Comparing minibinder variants against a WGR domain-containing protein

The target is a WGR domain-containing protein from Paenibacillaceae, or possibly one domain of it.

Target sequence: MMSIKYRNTCSDIEILVKHEESDAVAPYRVNIQSSKNPLSFGNNLASYDSEEQAVKTAEKLCGYYAAAKSNGYYMKGKAFTKPDCEDIEIADVLERDLNEDQFNSLLNRQSIEG

Starting binder sequence: PKEAVKKVFREMLKEQYKANGYILTDEEVEHYAELLYNVLMEFVKAKGGYVSEDTIYELLIVMLKNPKGNLVLSKERIREFARQLFERLNQ

In silico complex, binder last:
């Protein structure tokens, strides 16, 4: 009842769009899992009613992950985390639809708040 | 040999995904089985070239947990997979 519609390996993660046929409201799910552990199922980060929107979101997520990693963040559950910085909820980043410059500005403004 | 180990991983992948309502294509099963074989071989290499059945079992327990930390397959079934992997590695 679940199928994979999009898959992209982004360094140490794999980004998926999964289709859950039994969900009539938002069947297209954007998922992250470890690229070295396909057994874990990863985390569903967002759900959409169209495959096109889910794929567009998945395509942006690799860029967000790369930028966060370059700025010393690591992924913990559904958030980007860095010591002495506030966690950045990935779903919020996806909802705001930030461009590269906007997201990098967010990453740099989170330092030394705690 | 490699193919014997991958056959165990193909079965494990199918069972793990089916238990969670996912259907993998044959291409995806083969791709992931190859990846898992390489992960296992790197793990064996890191341990000095030998791993016990118990060590393989503990590795599988970690790998088969969902993000909430729960196992979908029974521990008995996971032990069976660990035994099969151990036996195939020591052919």
């Amino acid at each position: 009842m679940m199928s994979i519609k999009y898959r992209n390996t982004c360094s140490d993660i794999e980004i998926l769009v999964k289709h859950e046929e039994s969900d009539a409201v938002a069947p297209y799910r954007v998922n992250i899992q470890s690229s070295k552990n396909p057994l874990s199922f990863g985390n569903n980060l967002a759900s959409y009613d169209s495959e096109e929107q889910a794929v567009k979101t998945a395509e942006k997520l690799c860029g967000y992950y790369a930028a966060a990693k370059s700025n010393g963040y690591y992924m913990k559950g559904k958030a980007f985390t860095k010591p002495d910085c506030e966690d950045i909820e990935i779903a919020d980043v996806l909802e705001r639809d930030l461009n590269e410059d906007q997201f990098n500005s967010l990453l740099n403004r989170q330092s030394i708040e705690g | 040999p490699k193919e014997a180990v991958k056959k165990v991983f193909r079965e494990m992948l199918k069972e793990q995904y089916k238990a969670n309502g996912y259907i993998l294509t044959d291409e995806e099963v083969e791709h992931y089985a190859e990846l898992l074989y390489n992960v296992l071989m790197e793990f064996v290499k890191a341990k000095g070239g030998y791993v016990s059945e118990d060590t393989i079992y503990e590795l599988l327990i970690v790998m088969l947990k969902n993000p909430k930390g729960n196992l979908v397959l029974s521990k008995e079934r996971i032990r069976e997979f660990a035994r099969q992997l151990f036996e195939r590695l020591n052919q």

Every structure and every effect on binding described here is computed rather than measured.

1. Leu36Phe changes a leucine in the binder's second helix that rests against target Pro38 and Leu39. What is the expected effect on binding? Prediction: Decline. The variant cannot be placed on the target with confidence, perhaps because the ring is too bulky for this spot. The starting design remains the incumbent, the best so far and the basis for the next step.

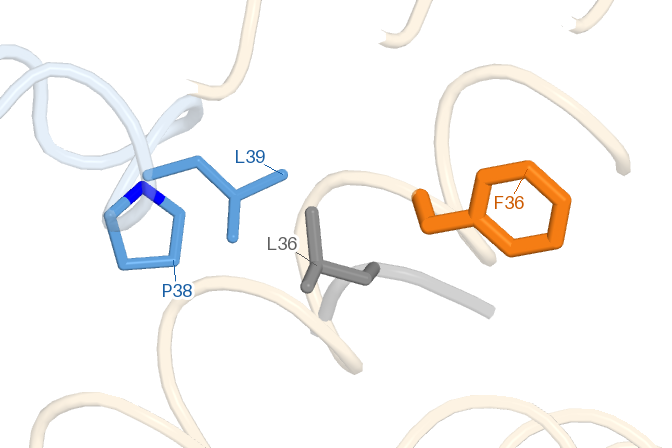
Leu36Phe overlaid on the earlier pose, with the old side chain gray, the new one orange, and target Pro38 and Leu39 blue. Here and below, any dashes link polar atoms that lie close in one sampled model; the text goes by what most predictions agree on, which may be fewer bonds.

2. Leu35Ile alters the neighboring binder residue, which lies against target Lys36. True or false: modelled binding strengthens? Prediction: True, binding improves. Isoleucine still meets Lys36, while binder Met63 loses its contact with target Leu39. These contacts do not explain the gain, but Leu35Ile joins the incumbent.

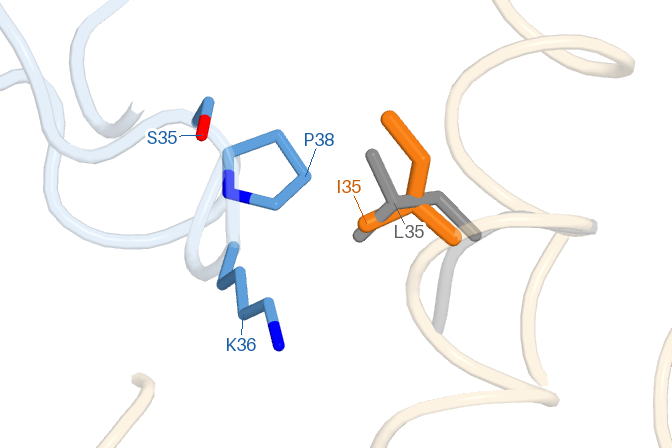
Leu35Ile beside target Ser35, Lys36 and Pro38.

3. Met63Leu replaces a methionine in the binder's third helix that touches target Asn37 and hydrogen-bonds to it through its own backbone. Is that bad news for predicted binding? Prediction: No, it's neutral news. Leucine keeps both interactions, which probably explains the similar result. The incumbent retains Met63.

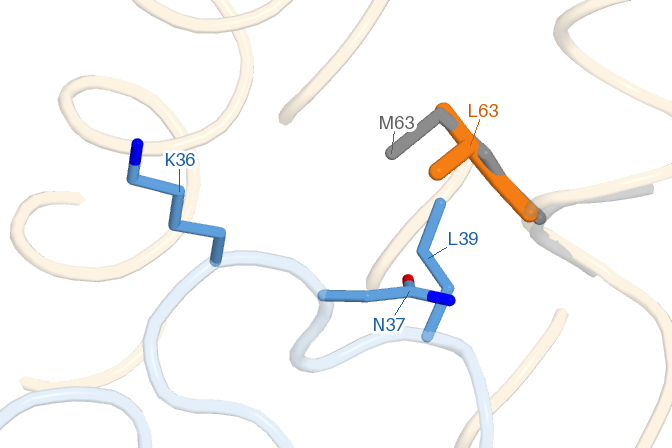
Met63Leu with target Lys36, Asn37 and Leu39.

4. Lys65Glu reverses the charge of a binder loop residue that only grazes target Ser40. Which word sums up the computed effect? Prediction: None. Glutamate makes the same glancing contact, suggesting that charge matters little here. The mutation is not kept.

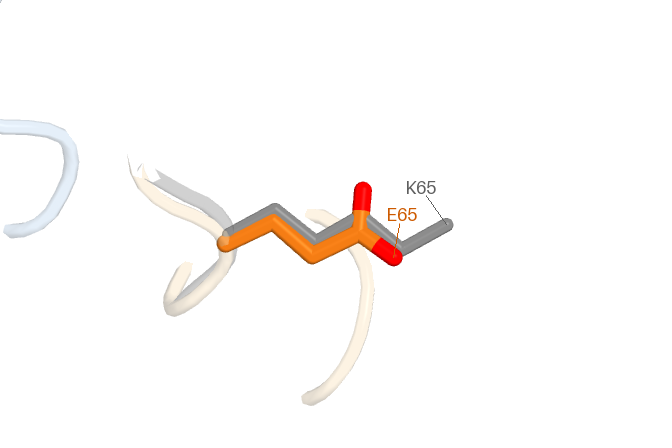
Lys65Glu, with no target residue close enough to be drawn.

5. Glu28Pro replaces a glutamate in the binder's second helix that forms a salt bridge with target Arg7. True or false: predicted binding tightens? Prediction: False; it is essentially unchanged. Proline sits against target Ile4, and binder Glu27 takes over the bridge to Arg7, plausibly making up for the loss. The incumbent keeps Glu28.

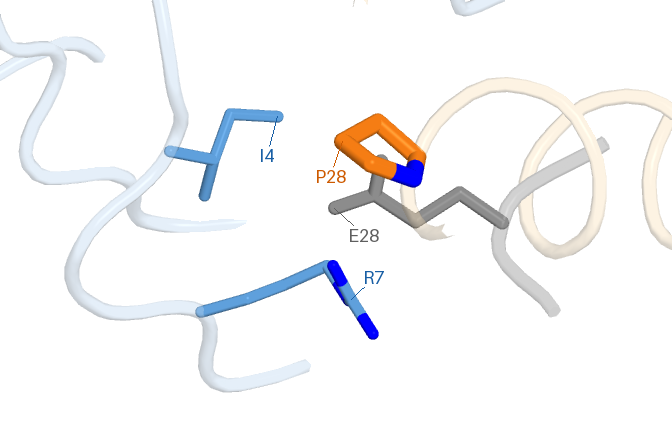
Glu28Pro near target Ile4 and Arg7.

6. Met63Ile returns to the binder methionine that contacts target Asn37. Does this spell trouble in the model? Prediction: Yes, binding suffers. No reliable bound arrangement emerges. Since leucine is tolerated, the problem may be shape: isoleucine branches right next to the backbone, which here supplies the hydrogen bond to Asn37. Met63 stays.

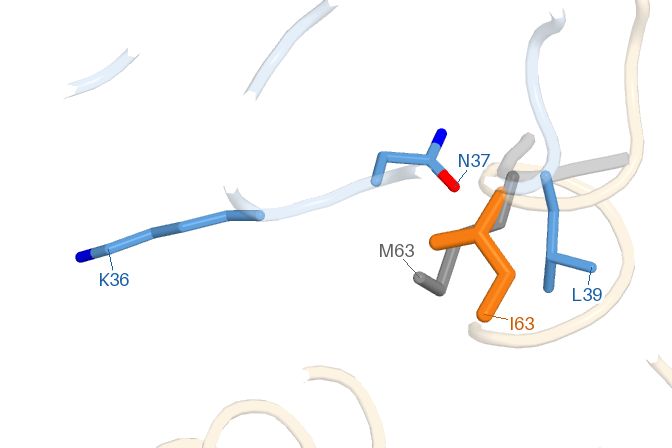
Met63Ile with target Lys36, Asn37 and Leu39.

7. Asn66Asp puts a negative charge on a binder loop residue that brushes target Ser40. What is the modelled consequence? Prediction: Improvement, and a large one. Aspartate itself only skims target Ser40 and Phe41, but elsewhere target Arg7 gains a salt bridge from binder Glu27 and packing from binder Tyr32. The benefit may therefore be indirect, through a shift in how the binder sits. Asn66Asp is carried forward.

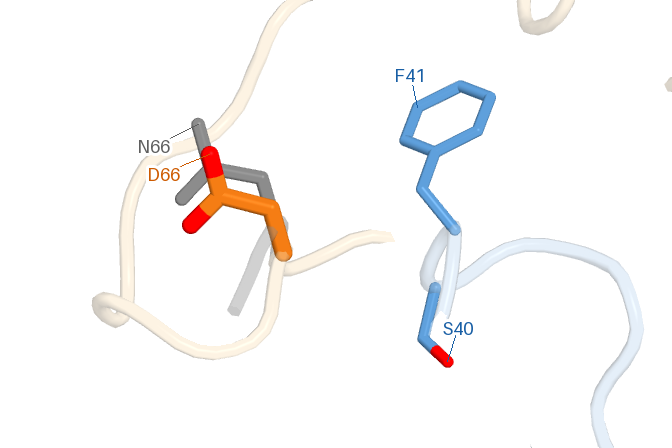
Asn66Asp beside target Ser40 and Phe41.

8. Leu64Ser puts a small polar residue in the binder's third helix, where leucine leans on target Leu39. True or false: computed affinity rises? Prediction: False; it stays about the same. Serine hardly reaches Leu39, but binder Met12 now contacts that residue and may compensate. The incumbent keeps Leu64.

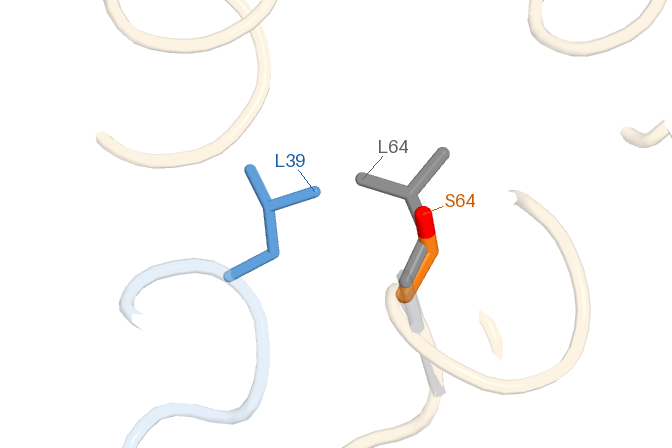
Leu64Ser next to target Leu39.

9. Asn20Gly removes a side chain in the binder's first helix that lies against target Phe41. Is this bad news for the modelled complex? Prediction: Yes, binding weakens. Glycine makes only faint contact with target Met2 and Phe41. Binder Met63 regains target Leu39, but the salt bridges from binder Glu27 to target Arg7 and binder Glu42 to target Lys36 disappear. Lost packing and a more flexible helix could both contribute. Asn20 stays.

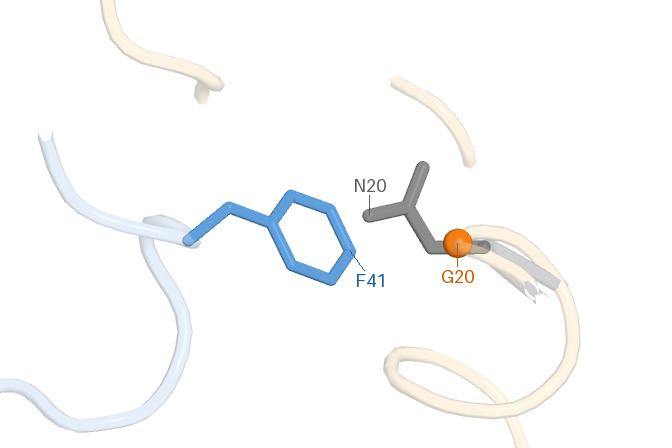
Asn20Gly next to target Phe41.

10. His31Asn shortens a residue in the binder's second helix that packs against target Arg7. Which verdict describes the expected effect? Prediction: Decline, and a steep one. Asparagine has no lasting target contact. Among other shifts, the Arg7 salt bridge passes from binder Glu27 to Glu28, and binder Gln16 and Ile23 lose target Phe41 and Met1, respectively. The histidine ring probably helps seat the binder, and it is retained.

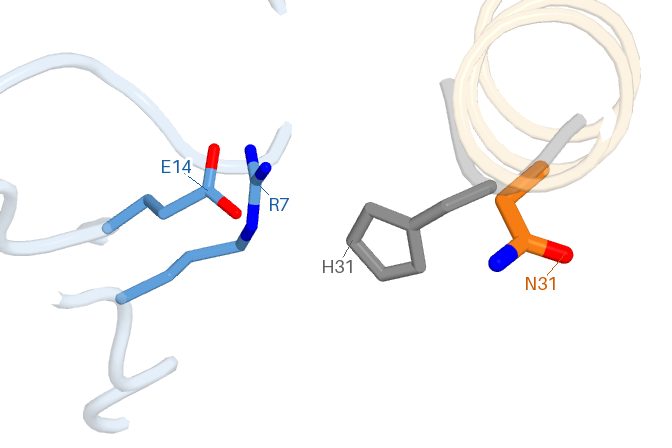
His31Asn with target Arg7 and Glu14.

11. Tyr17Glu replaces a tyrosine in the binder's first helix that touches target Pro38 and Phe41 and hydrogen-bonds to the Pro38 backbone. True or false: predicted binding strengthens? Prediction: False; it gets much weaker. The model finds no convincing placement for the variant. A likely cause is the cost of putting a charge against two nonpolar rings and a backbone carbonyl. The incumbent stands.

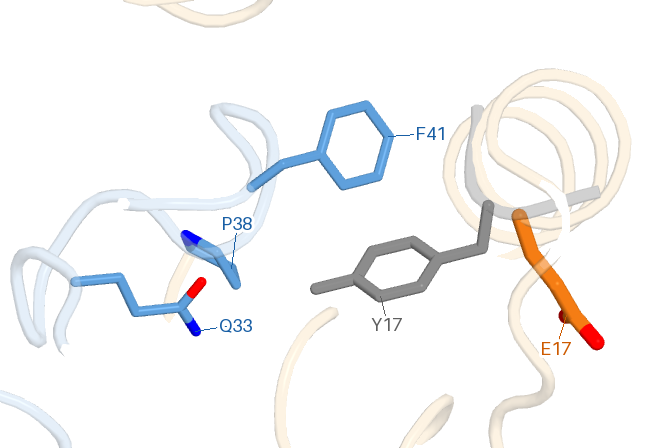
Tyr17Glu overlaid on the earlier pose, with target Gln33, Pro38 and Phe41.

12. Tyr17Thr swaps the same tyrosine, the partner of target Pro38 and Phe41, for a small uncharged residue. Should we expect binding to suffer? Prediction: No, it holds about level. Threonine makes no consistent target contact, but binder Met12 and Met63 pick up target Leu39, and binder Ile23 gains a backbone hydrogen bond with target Met2. The ring thus appears dispensable, which points to charge as glutamate's problem. The incumbent keeps Tyr17.

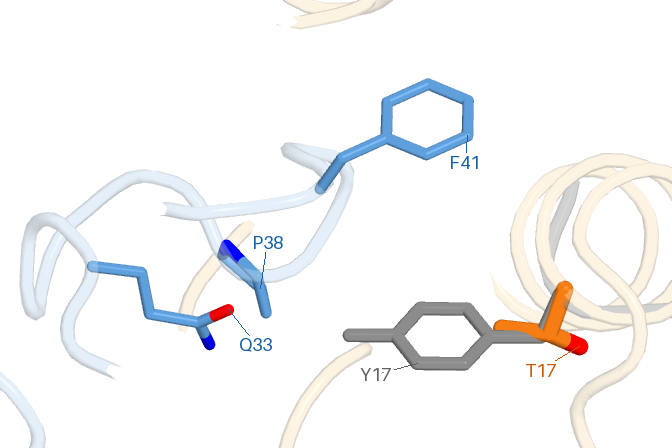
Tyr17Thr with target Gln33, Pro38 and Phe41.

13. Asn20Tyr installs an aromatic ring where the binder's asparagine meets target Phe41. What is the computed result? Prediction: Decline. Tyrosine still touches Phe41, but binder Glu27 and Tyr32 lose target Arg7, and binder Glu28 loses target Ile4. The extra bulk may nudge the binder out of position. With glycine also worse, an intermediate size seems to suit this site, and Asn20 stays.

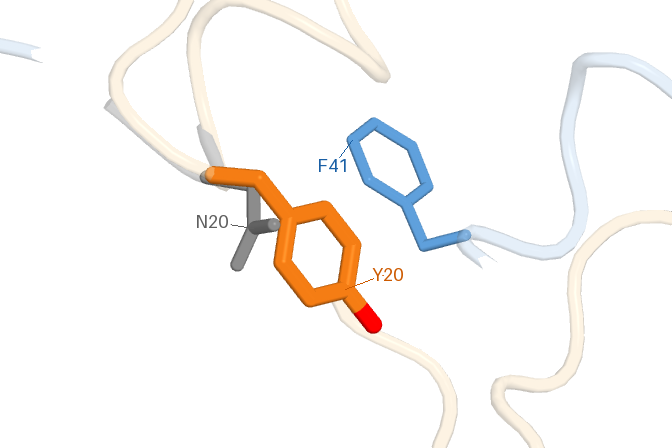
Asn20Tyr next to target Phe41.

14. Gly21Leu adds a side chain to a binder loop residue whose backbone hydrogen-bonds to that of target Met2. True or false: modelled binding improves? Prediction: False; it weakens sharply. Leucine loses that bond and finds no stable contact. Binder Glu27 and Tyr32 let go of target Arg7, and Tyr32 trades packing against target Glu14 for a hydrogen bond to target Gln33. Glycine probably permits a loop shape that leucine cannot easily adopt, and it stays in the incumbent.

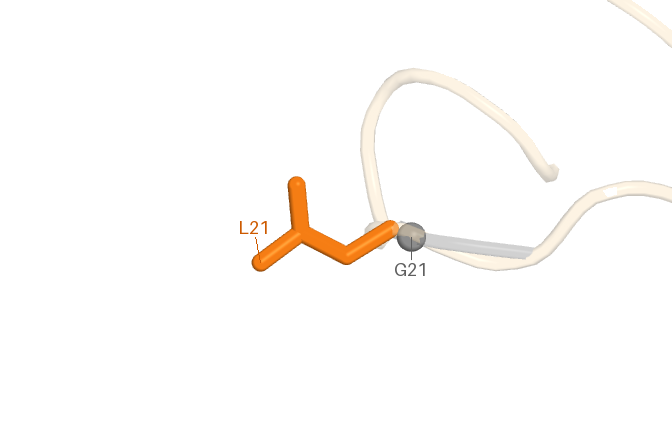
Gly21Leu, with no target residue close enough to be drawn.

15. Tyr22Arg changes a binder loop residue that rests on target Met2 and Lys18 and hydrogen-bonds to the lysine. Is that bad news for expected affinity? Prediction: Yes, it suffers badly. The variant has no trustworthy bound structure, plausibly because arginine and Lys18 are both positive and repel each other. The mutation is dropped.

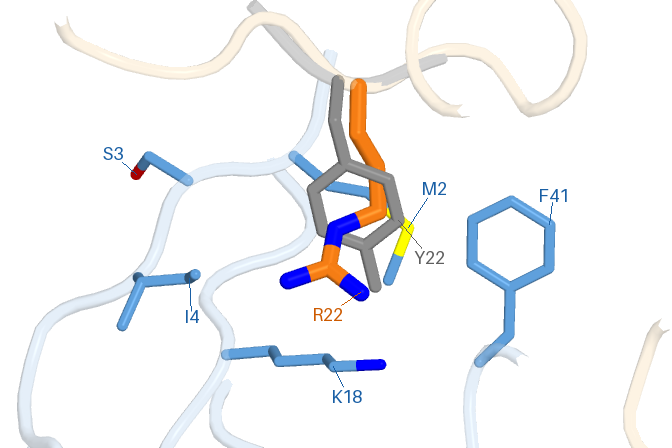
Tyr22Arg overlaid on the earlier pose, with target residues including Met2, Lys18 and Phe41.

16. Tyr22Glu puts an acid in place of that same tyrosine against target Met2 and Lys18. What verdict captures the modelled effect? Prediction: Improvement, by a wide margin. Glutamate keeps the Met2 contact and forms a salt bridge with Lys18, while binder Ile23 adds a backbone hydrogen bond to Met2. Together with the arginine result, this suggests that the site rewards a charge opposite to the lysine's. Tyr22Glu enters the incumbent.

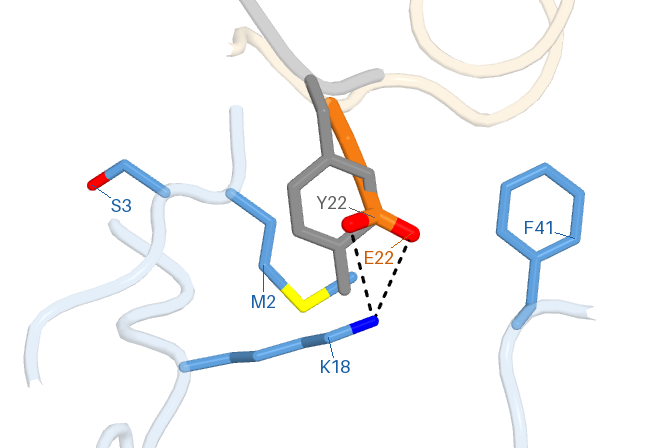
Tyr22Glu with target Met2, Ser3, Lys18 and Phe41.

17. Tyr32Gln replaces a tyrosine in the binder's second helix that spans target Arg7, Glu14 and Pro38 and hydrogen-bonds to Glu14. True or false: computed binding gets stronger? Prediction: False; it gets far weaker. Glutamine keeps only Pro38, and binder Glu27 and His31 also lose Arg7. New contacts elsewhere, including a bridge from binder Glu28 to Arg7, do not make up for this. The ring probably provides the reach to link the target's strands and loop. Tyr32 stays.

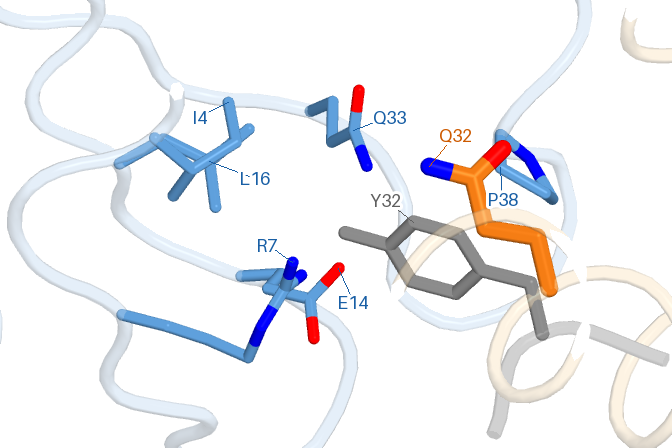
Tyr32Gln with target residues including Arg7, Glu14 and Pro38.

The best design in the series is Tyr22Glu/Leu35Ile/Asn66Asp, which has a confidently modelled interface and is predicted to bind far better than the start.

Final binder sequence: PKEAVKKVFREMLKEQYKANGEILTDEEVEHYAEILYNVLMEFVKAKGGYVSEDTIYELLIVMLKDPKGNLVLSKERIREFARQLFERLNQ

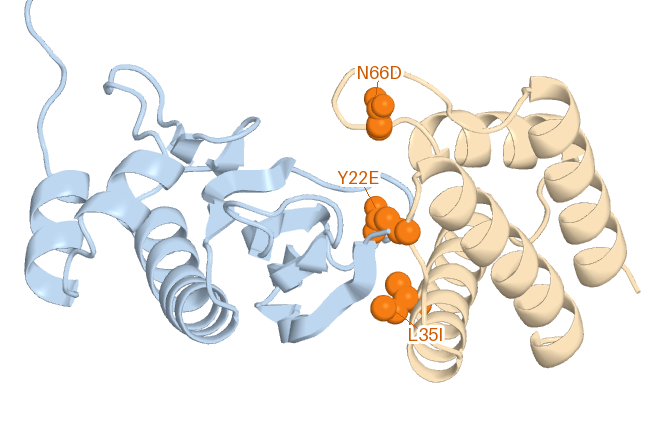
The whole final complex, with the target pale blue, the binder pale orange, and the side chains that differ from the start as orange spheres.

So what does this target want from a binder? Along its strands, the predictions favor complementary charges and backbone pairing. Binder Glu22 meets target Lys18, while binder Gly21 and Ile23 hydrogen-bond to the backbone of target Met2. Target Arg7 is held by binder Glu27 and the rings of His31 and Tyr32, and replacing either ring with an amide is very costly.

Along the target loop from Lys36 to Phe41, the predictions favor side chains of the right size and shape: on the binder, isoleucine at 35, leucine at 36, methionine or leucine at 63, and a medium-sized asparagine at 20. Aspartate is strongly preferred to asparagine at 66, despite little direct contact. Binder positions 17, 28, 64 and 65 each tolerate a substantial change.

The binder features to avoid, by these predictions, are a positive charge at 22, a negative charge at 17, a bulky replacement for Gly21, isoleucine at 63, glycine at 20, and aromatic rings at 20 or 36.